# Reading the interface between a helical minibinder and a DUF4912 protein

The target is a DUF4912 domain-containing protein from Cyanophyceae: MADVDQELPPLPNGYGQSQIFLLPRDPNWAYAYWDIPNEHKEHLRHQGGKHLLLRVYDVTAIDLDTQPPLSVQEYECDEMAREWHISIPMSDRDYIAELGYLTVDGRWLILVRSNHIHIPPVYPTDWENYQFINIPWDEDLRGKTFFRL

The starting binder has 70 residues: SGERERERRRRRRRLIRIIGFAMYRVLHLIPLMINSDDPEEIKYLIEEIKIIIEFIKFLLKRLEYEEKNQ

Co-folded model of the target and the binder:
């Protein structure tokens, strides 16, 4: 029987409680936010999952379901992490993220895959110098407030 | 119970701040869309706004659940 802790979202969340969003910010950065029930993590850990990893794939002009990504960035995340600021090596490309566990024998056990995004090219415009938000994007913002409005 | 309550308040505040960031991002994108003459740029901006709206809706559902659980 499900209890209250397992039903954080409304009833449909019983199927898709694990979710990760990937958002473009600018040509050099993306942002990921995820929500994974502990039971899903425990299930994969029982299958041999040891290291919680965020993988970011360059999927420009490919179908990740049938083709390998053009590149992979991999970040080891703390078990309690719920977000990540992703440094983007190449702008004007498409990305998908996956959160999952790597086993000791090298299997990739997927918790969840993100939406597809396009990172824009570098924009040489006056609006790049916004005065509304001054957030140092090169900081580790895990567990920190990242708005200064 | 004191520690659990403090942690829940921190989670609520964090969710609200992330929602605020996401809303501010939408407000930033609207002028870009209004001032753009490039159909491809407009297309990307529309898709980004759609993703942000889905994210805000997700966070609002989570916040609603957190309030109901207390």
């Amino acid at each position: 029987m499900a209890d209250v802790d397992q039903e954080l979202p409304p009833l449909p969340n019983g199927y898709g409680q694990s979710q990760i969003f990937l958002l473009p910010r600018d040509p050099n950065w993306a942002y990921a936010y995820w929500d994974i029930p502990n039971e899903h993590k425990e299930h994969l850990r029982h299958q041999g999952g040891k290291h919680l990893l965020l993988r970011v794939y360059d999927v420009t002009a490919i179908d990740l379901d049938t083709q390998p990504p053009l590149s992979v960035q991999e970040y080891e995340c703390d078990e309690m992490a719920r977000e990540w600021h992703i440094s983007i090596p190449m702008s004007d490309r498409d990305y998908i993220a996956e959160l999952g566990y790597l086993t000791v024998d090298g299997r990739w056990l997927i918790l969840v895959r993100s939406n597809h995004i396009h990172i824009p090219p570098v924009y040489p415009t006056d609006w790049e110098n916004y005065q509304f938000i001054n957030i140092p994007w090169d900081e580790d913002l895990r567990g920190k407030t990242f708005f200064r409005l | 119970s004191g520690e659990r309550e403090r942690e829940r308040r921190r989670r609520r505040r964090r969710l609200i701040r992330i929602i605020g960031f996401a809303m501010y991002r939408v407000l930033h994108l609207i002028p870009l869309m209004i001032n753009s003459d490039d159909p491809e740029e407009i297309k990307y901006l529309i898709e980004e706004i759609k993703i942000i709206i889905e994210f805000i809706k997700f966070l609002l559902k989570r916040l609603e659940y957190e309030e109901k659980n207390q």

The site centres on target strands carrying F21, L23, Y31 and Y33, bordered by the charged R25, D35, R82 and E83. The binder's helix 2 lies across these strands, while helix 1 also reaches target W137 in a loop. All structures here are computed, and effects on binding are inferred from those models rather than measured.

Each trial mutates the incumbent, meaning the best binder so far. Mutated positions always belong to the binder.

## The strand face and its charged edge

Trial 1 changes R to Q at position 17, L to Q at 32, E to R at 48 and R to F at 62. R17 and L32 have no regular partners, E48 rests on target P24, and R62 pairs with target D35 near target R82. The mutations make predicted binding much weaker. No reliable pose emerges; the lost salt bridge and the charge reversal are both suspects.

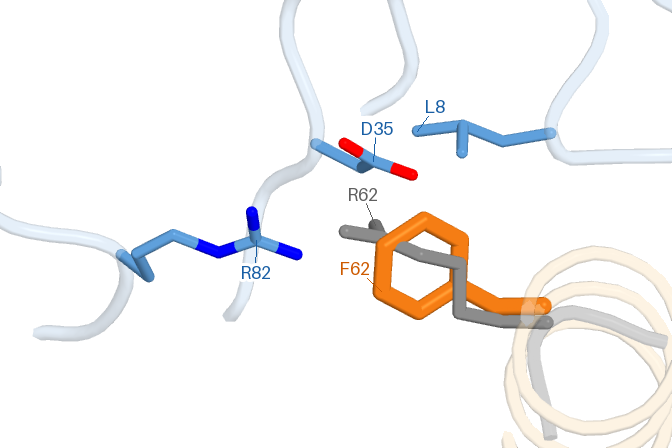
R to F at position 62, overlaid on the earlier pose near target L8, D35 and R82, with the old side chain gray, the new one orange and target residues blue. The close-ups each come from a single predicted structure, whose polar contacts are dashed; only those that persist from model to model count as bonds in the text.

Trial 2 changes I to L at positions 18 and 51, and L to I at 45. I18 touches target Y33, I51 touches target N115, and L45 has no consistent partner. The variant is predicted to be better able to bind and becomes the incumbent. The pose shifts: both new leucines keep the old contacts and L51 adds target L23, although binder F55 leaves target Y31. Leucine's branching may fit this surface better, but no mutation is isolated.

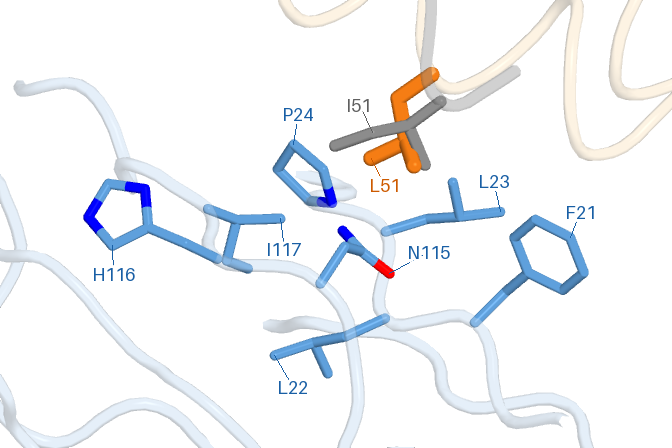
I to L at position 51, with target L23, P24 and N115.

Trial 3 changes Y to K at position 44, R to Y at 62 and Y to G at 65. Y44 lies against target H118, R62 is near target R82, and Y65 covers target L11 and P12. The prediction flags a large possible affinity loss. The binder cannot be placed reliably, perhaps because aromatic contacts disappear at both ends of helix 2 and glycine loosens the helix.

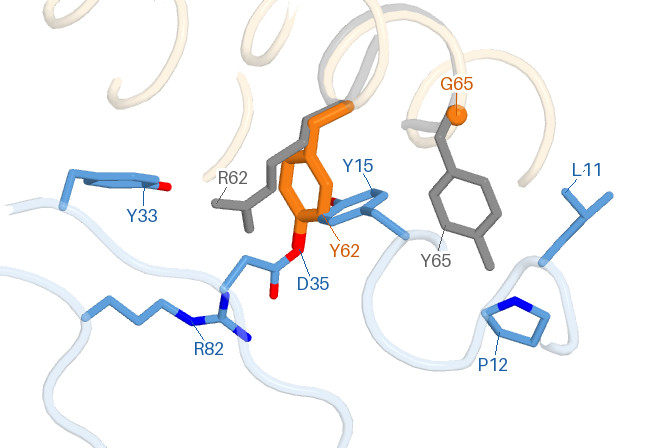
R to Y at position 62 and Y to G at 65, overlaid on the earlier pose near target L11, P12, D35 and R82.

Trial 4 changes H to V at position 28, Y to H at 44, F to L at 58 and R to A at 62. H28 has no regular partner, Y44 meets target H118, F58 spans target Q19, F21, Y33 and D35, and R62 neighbours target R82. Binding is expected to fall far below the incumbent's. The pose is uncertain, and the smaller side chains plausibly leave the strands poorly covered.

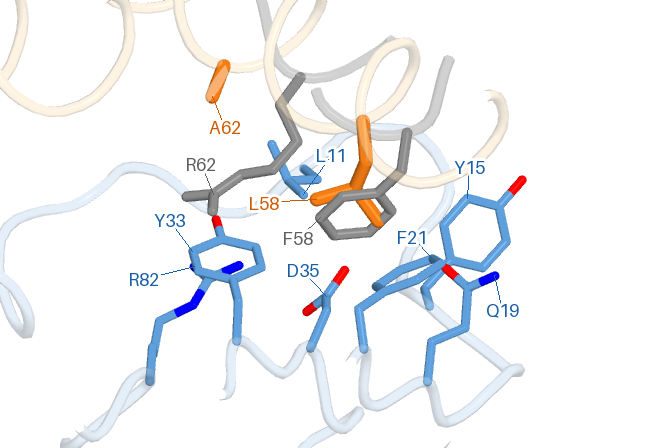
F to L at position 58 and R to A at 62, with target Q19, F21, Y33, D35 and R82.

Trial 5 changes only L to M at position 59, which rests on target Y33. In the model, this appears to compromise binding severely. There is no dependable pose to inspect, but branched leucine may seat against the ring better than flexible methionine.

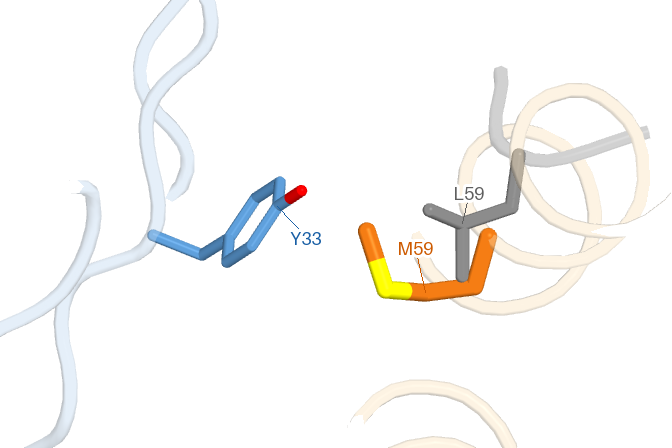
L to M at position 59, with target Y33.

Trial 6 changes P to H at position 31, E to M at 41, F to Y at 55 and E to D at 66. P31 and E66 lack regular partners, E41 grazes target Y123, and F55 sits among target F21, L23 and Y33. The set makes predicted binding much weaker. Placement is unreliable; one possible cause is a hydroxyl forced into a hydrophobic patch.

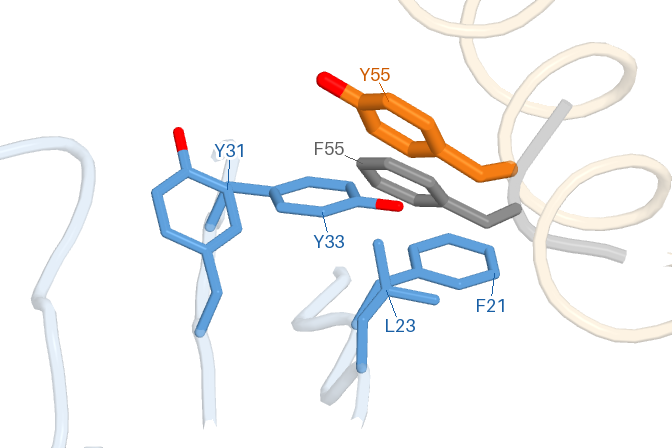
F to Y at position 55, with target F21, L23, Y31 and Y33.

Trial 7 changes L to M at position 18, E to S at 48, R to M at 62 and E to Q at 66. L18 touches target Y33, E48 touches target P24, R62 lies near target R82, and E66 makes no lasting contact. The variant is predicted to be far less able to bind. Without a trustworthy pose, contacts cannot say why.

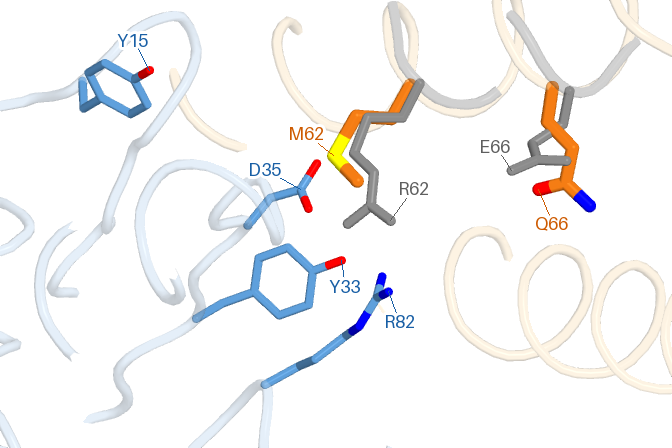
R to M at position 62 and E to Q at 66, with target Y15, Y33, D35 and R82.

## Helix 1 and the target's C-terminal stretch

Trial 8 changes F to Y at position 21, L to A at 32 and E to D at 48. Binder F21 leans on target W137, L32 has no regular partner, and E48 meets target P24. The prediction flags a possible affinity loss. In a shifted pose, Y21 adds target L141 and F146, A32 reaches target P124, and D48 hydrogen-bonds to target Y123. These gains do not explain the result, a reminder that extra contacts need not improve a design.

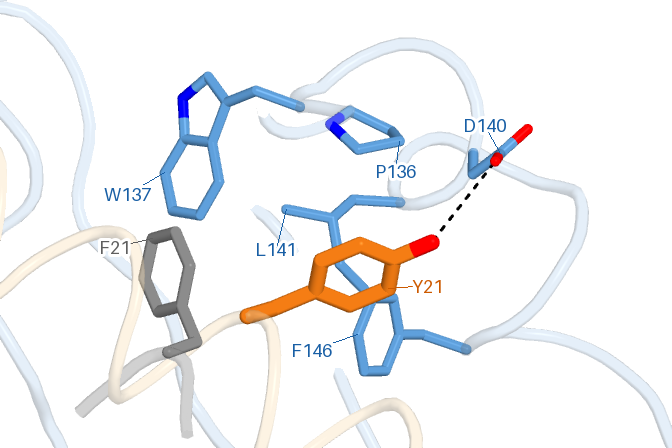
F to Y at position 21, with target W137, L141 and F146.

Trial 9 changes F to Y at position 21 and R to M at 25 and 62. Binder F21 touches target W137, binder R25 lies against target R25 and hydrogen-bonds to its backbone, and R62 is near target R82. Binding is expected to decrease relative to the incumbent. The binder shifts, putting Y21 on target I135 and M62 on target Y15 and Y33. M25 still touches target R25 but cannot donate that hydrogen bond, which may contribute.

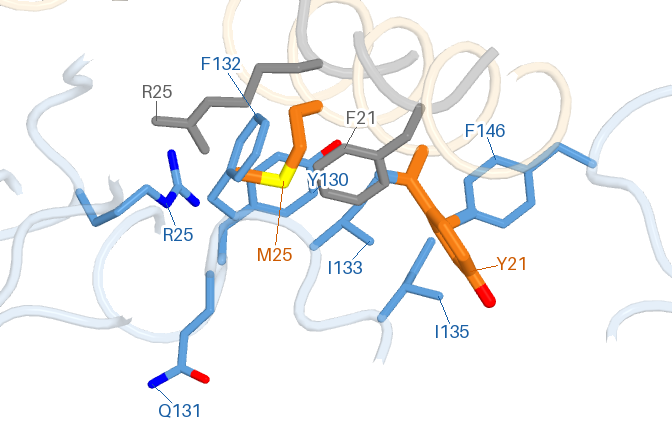
R to M at position 25 and F to Y at 21, with target R25, Y130, I135 and F146.

Trial 10 changes H to M at position 28 and F to I at 55 and 58. H28 lacks a lasting contact, while both phenylalanines press on target F21 and Y33. In the model, this appears to compromise binding badly. No clear pose forms, plausibly because isoleucine cannot replace a broad, flat ring.

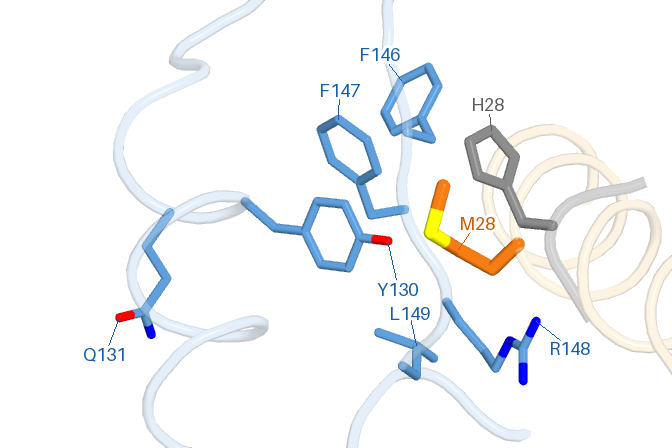
H to M at position 28, with target Y130, Q131, F146 and L149.

Trial 11 changes H to K at position 28, L to I at 32, E to I at 41 and I to Y at 52. H28 and L32 have no regular partners, while E41 only brushes target Y123 and I52 target L23. The mutations make predicted binding stronger, and all are carried forward.

The pose shifts, with K28 on target I133, I32 on target N129 and Y130, and I41 on target D126 and W127. Y52 lies against target L23 and hydrogen-bonds to the backbone of target P24. Engaging these nearly idle positions probably broadens the interface, though the credit cannot be divided.

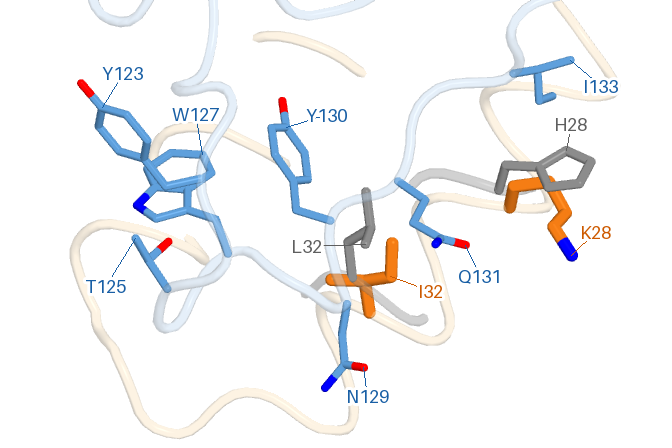
H to K at position 28 and L to I at 32, with target W127, N129, Y130 and I133.

## Around target Y33 and the polar contacts

Trial 12 changes L to M at position 15, which grazes target Y33. The variant is predicted to be better able to bind and becomes the incumbent. M15 still only grazes that ring, while binder R11 now lies against target R82 despite their like charges. The contacts offer no clear explanation.

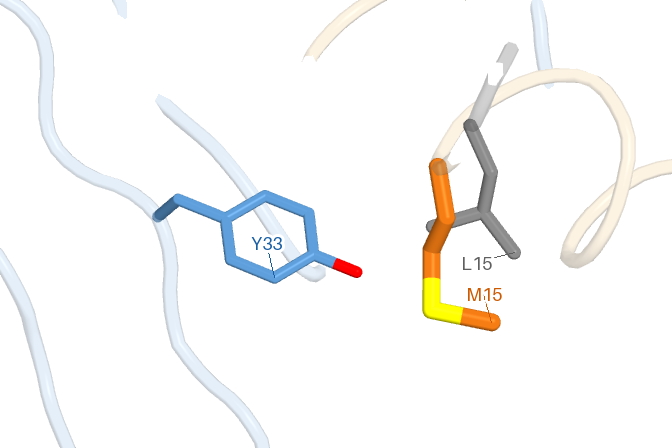
L to M at position 15, with target Y33.

Trial 13 changes R to K at position 25, K to F at 28, Y to F at 52 and L to F at 59. Binder R25 hydrogen-bonds to target Y130 and the target R25 backbone, and Y52 to the target P24 backbone. K28 touches target I133, and L59 target Y33. The prediction flags a large possible affinity loss.

As the pose shifts, K25 keeps only the backbone bond, F28 disengages, and F52 keeps target L23 without the hydrogen bond. F59 stays on target Y33, but binder E48 loses its bond to target Y130. A broken polar network is a likely contributor.

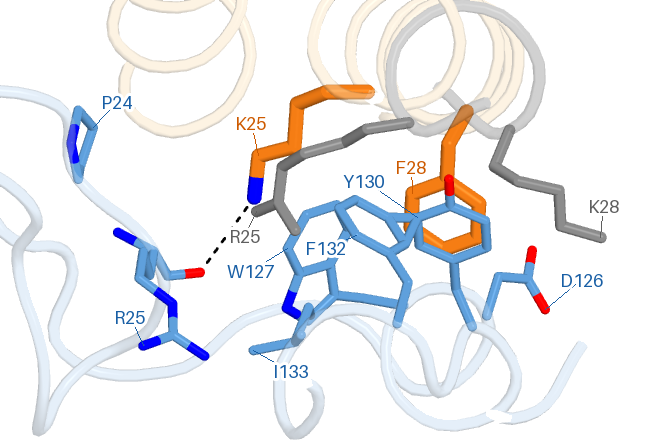
R to K at position 25 and K to F at 28, with target P24, R25, Y130 and I133.

## Along helix 2

Trial 14 changes R to K at position 62, which forms a salt bridge with target D35 in this incumbent. Binding is expected to decrease. K62 keeps the bridge and presses against that aspartate, but binder L51 loses target N115. Charge alone seems insufficient, and arginine's reach may help seat the helix.

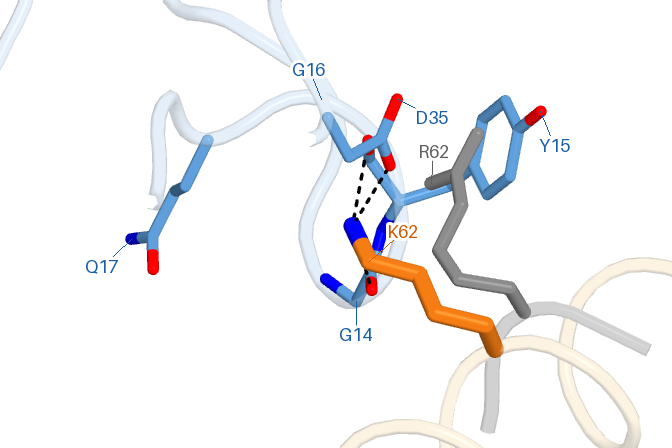
R to K at position 62, with target Y15, G16 and D35.

Trial 15 changes R to D at position 17, K to H at 28, L to E at 51 and F to L at 58. R17 skims target D138 and D140, K28 meets target I133, L51 meets target L23 and N115, and F58 covers the strand face. In the model, this appears to compromise binding severely. The pose is unresolved; charge repulsion at 17, a buried carboxylate at 51 and the missing ring at 58 are all plausible causes.

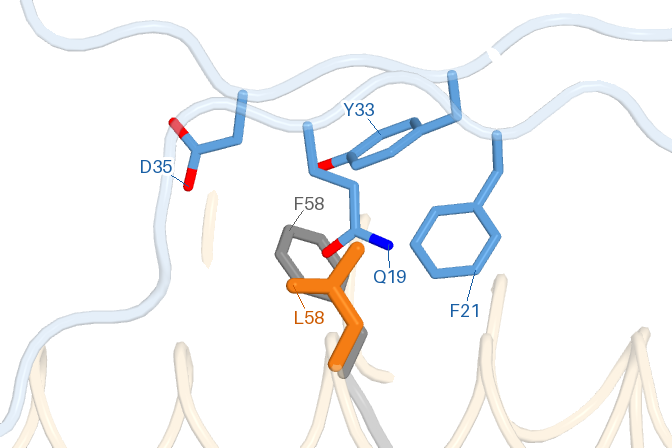
F to L at position 58, overlaid on the earlier pose near target Q19, F21, Y33 and D35.

Trial 16 changes I to N at position 45, which has no lasting target contact. This makes predicted binding weaker. N45 finds no partner either, yet the pose shifts: binder L29 loses target Y130, while binder I32 and I41 each change partners. A hydrophobic residue here may support the binder's own fold.

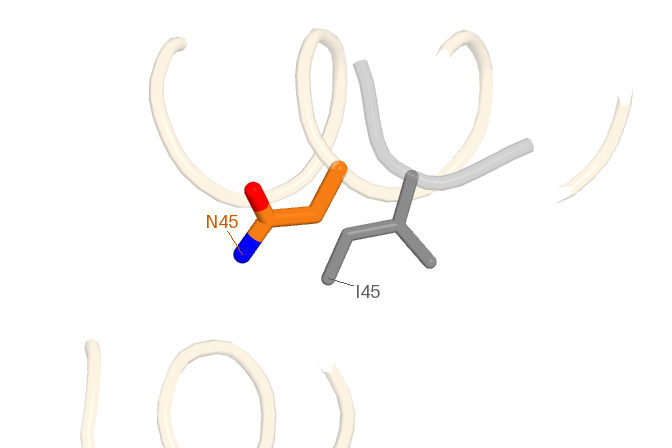
I to N at position 45, with no target residue close enough to draw.

## What this target wants

The best design comes from trial 12 and also carries the mutations of trials 2 and 11. It is predicted to bind far better than the start, with a confidently modelled interface.

Its sequence is: SGERERERRRRRRRMIRLIGFAMYRVLKLIPIMINSDDPEIIKYIIEEIKLYIEFIKFLLKRLEYEEKNQ

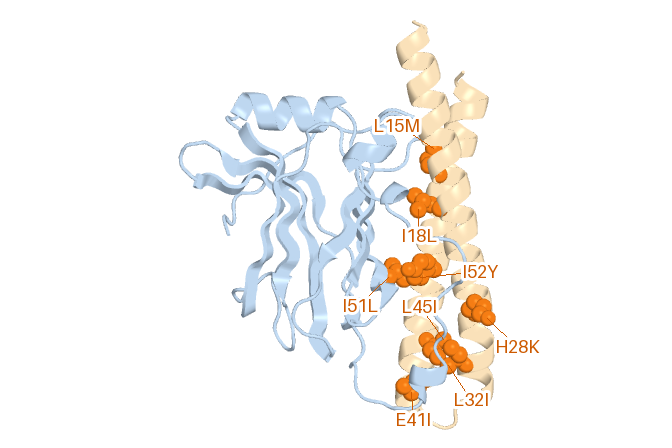
The whole final complex, with the target pale blue, the binder pale orange and side chains that differ from the start as orange spheres.

The predictions favor a hydrophobic centre, with binder F55 and F58 over target F21 and Y33, flanked by leucines at 18, 51 and 59. They also favor hydrogen-bond donors facing the target backbone at P24 and R25, supplied by binder Y52 and R25. Binder R25 and E48 hold target Y130, and arginine at 62 pairs with target D35.

Farther out, binder K28, I32 and I41 extend the interface across the target stretch from D126 to I133, while binder F21 and Y44 cover target W137 and H118 respectively. Methionine is preferred to leucine at 15, for unclear reasons.

Single mutations argue directly against methionine at 59, lysine at 62 and asparagine at 45. The predictions also discourage replacing the central phenylalanines, placing tyrosine at 21 or removing the hydrogen bonds at 25 and 52, although that evidence comes only from combined mutations.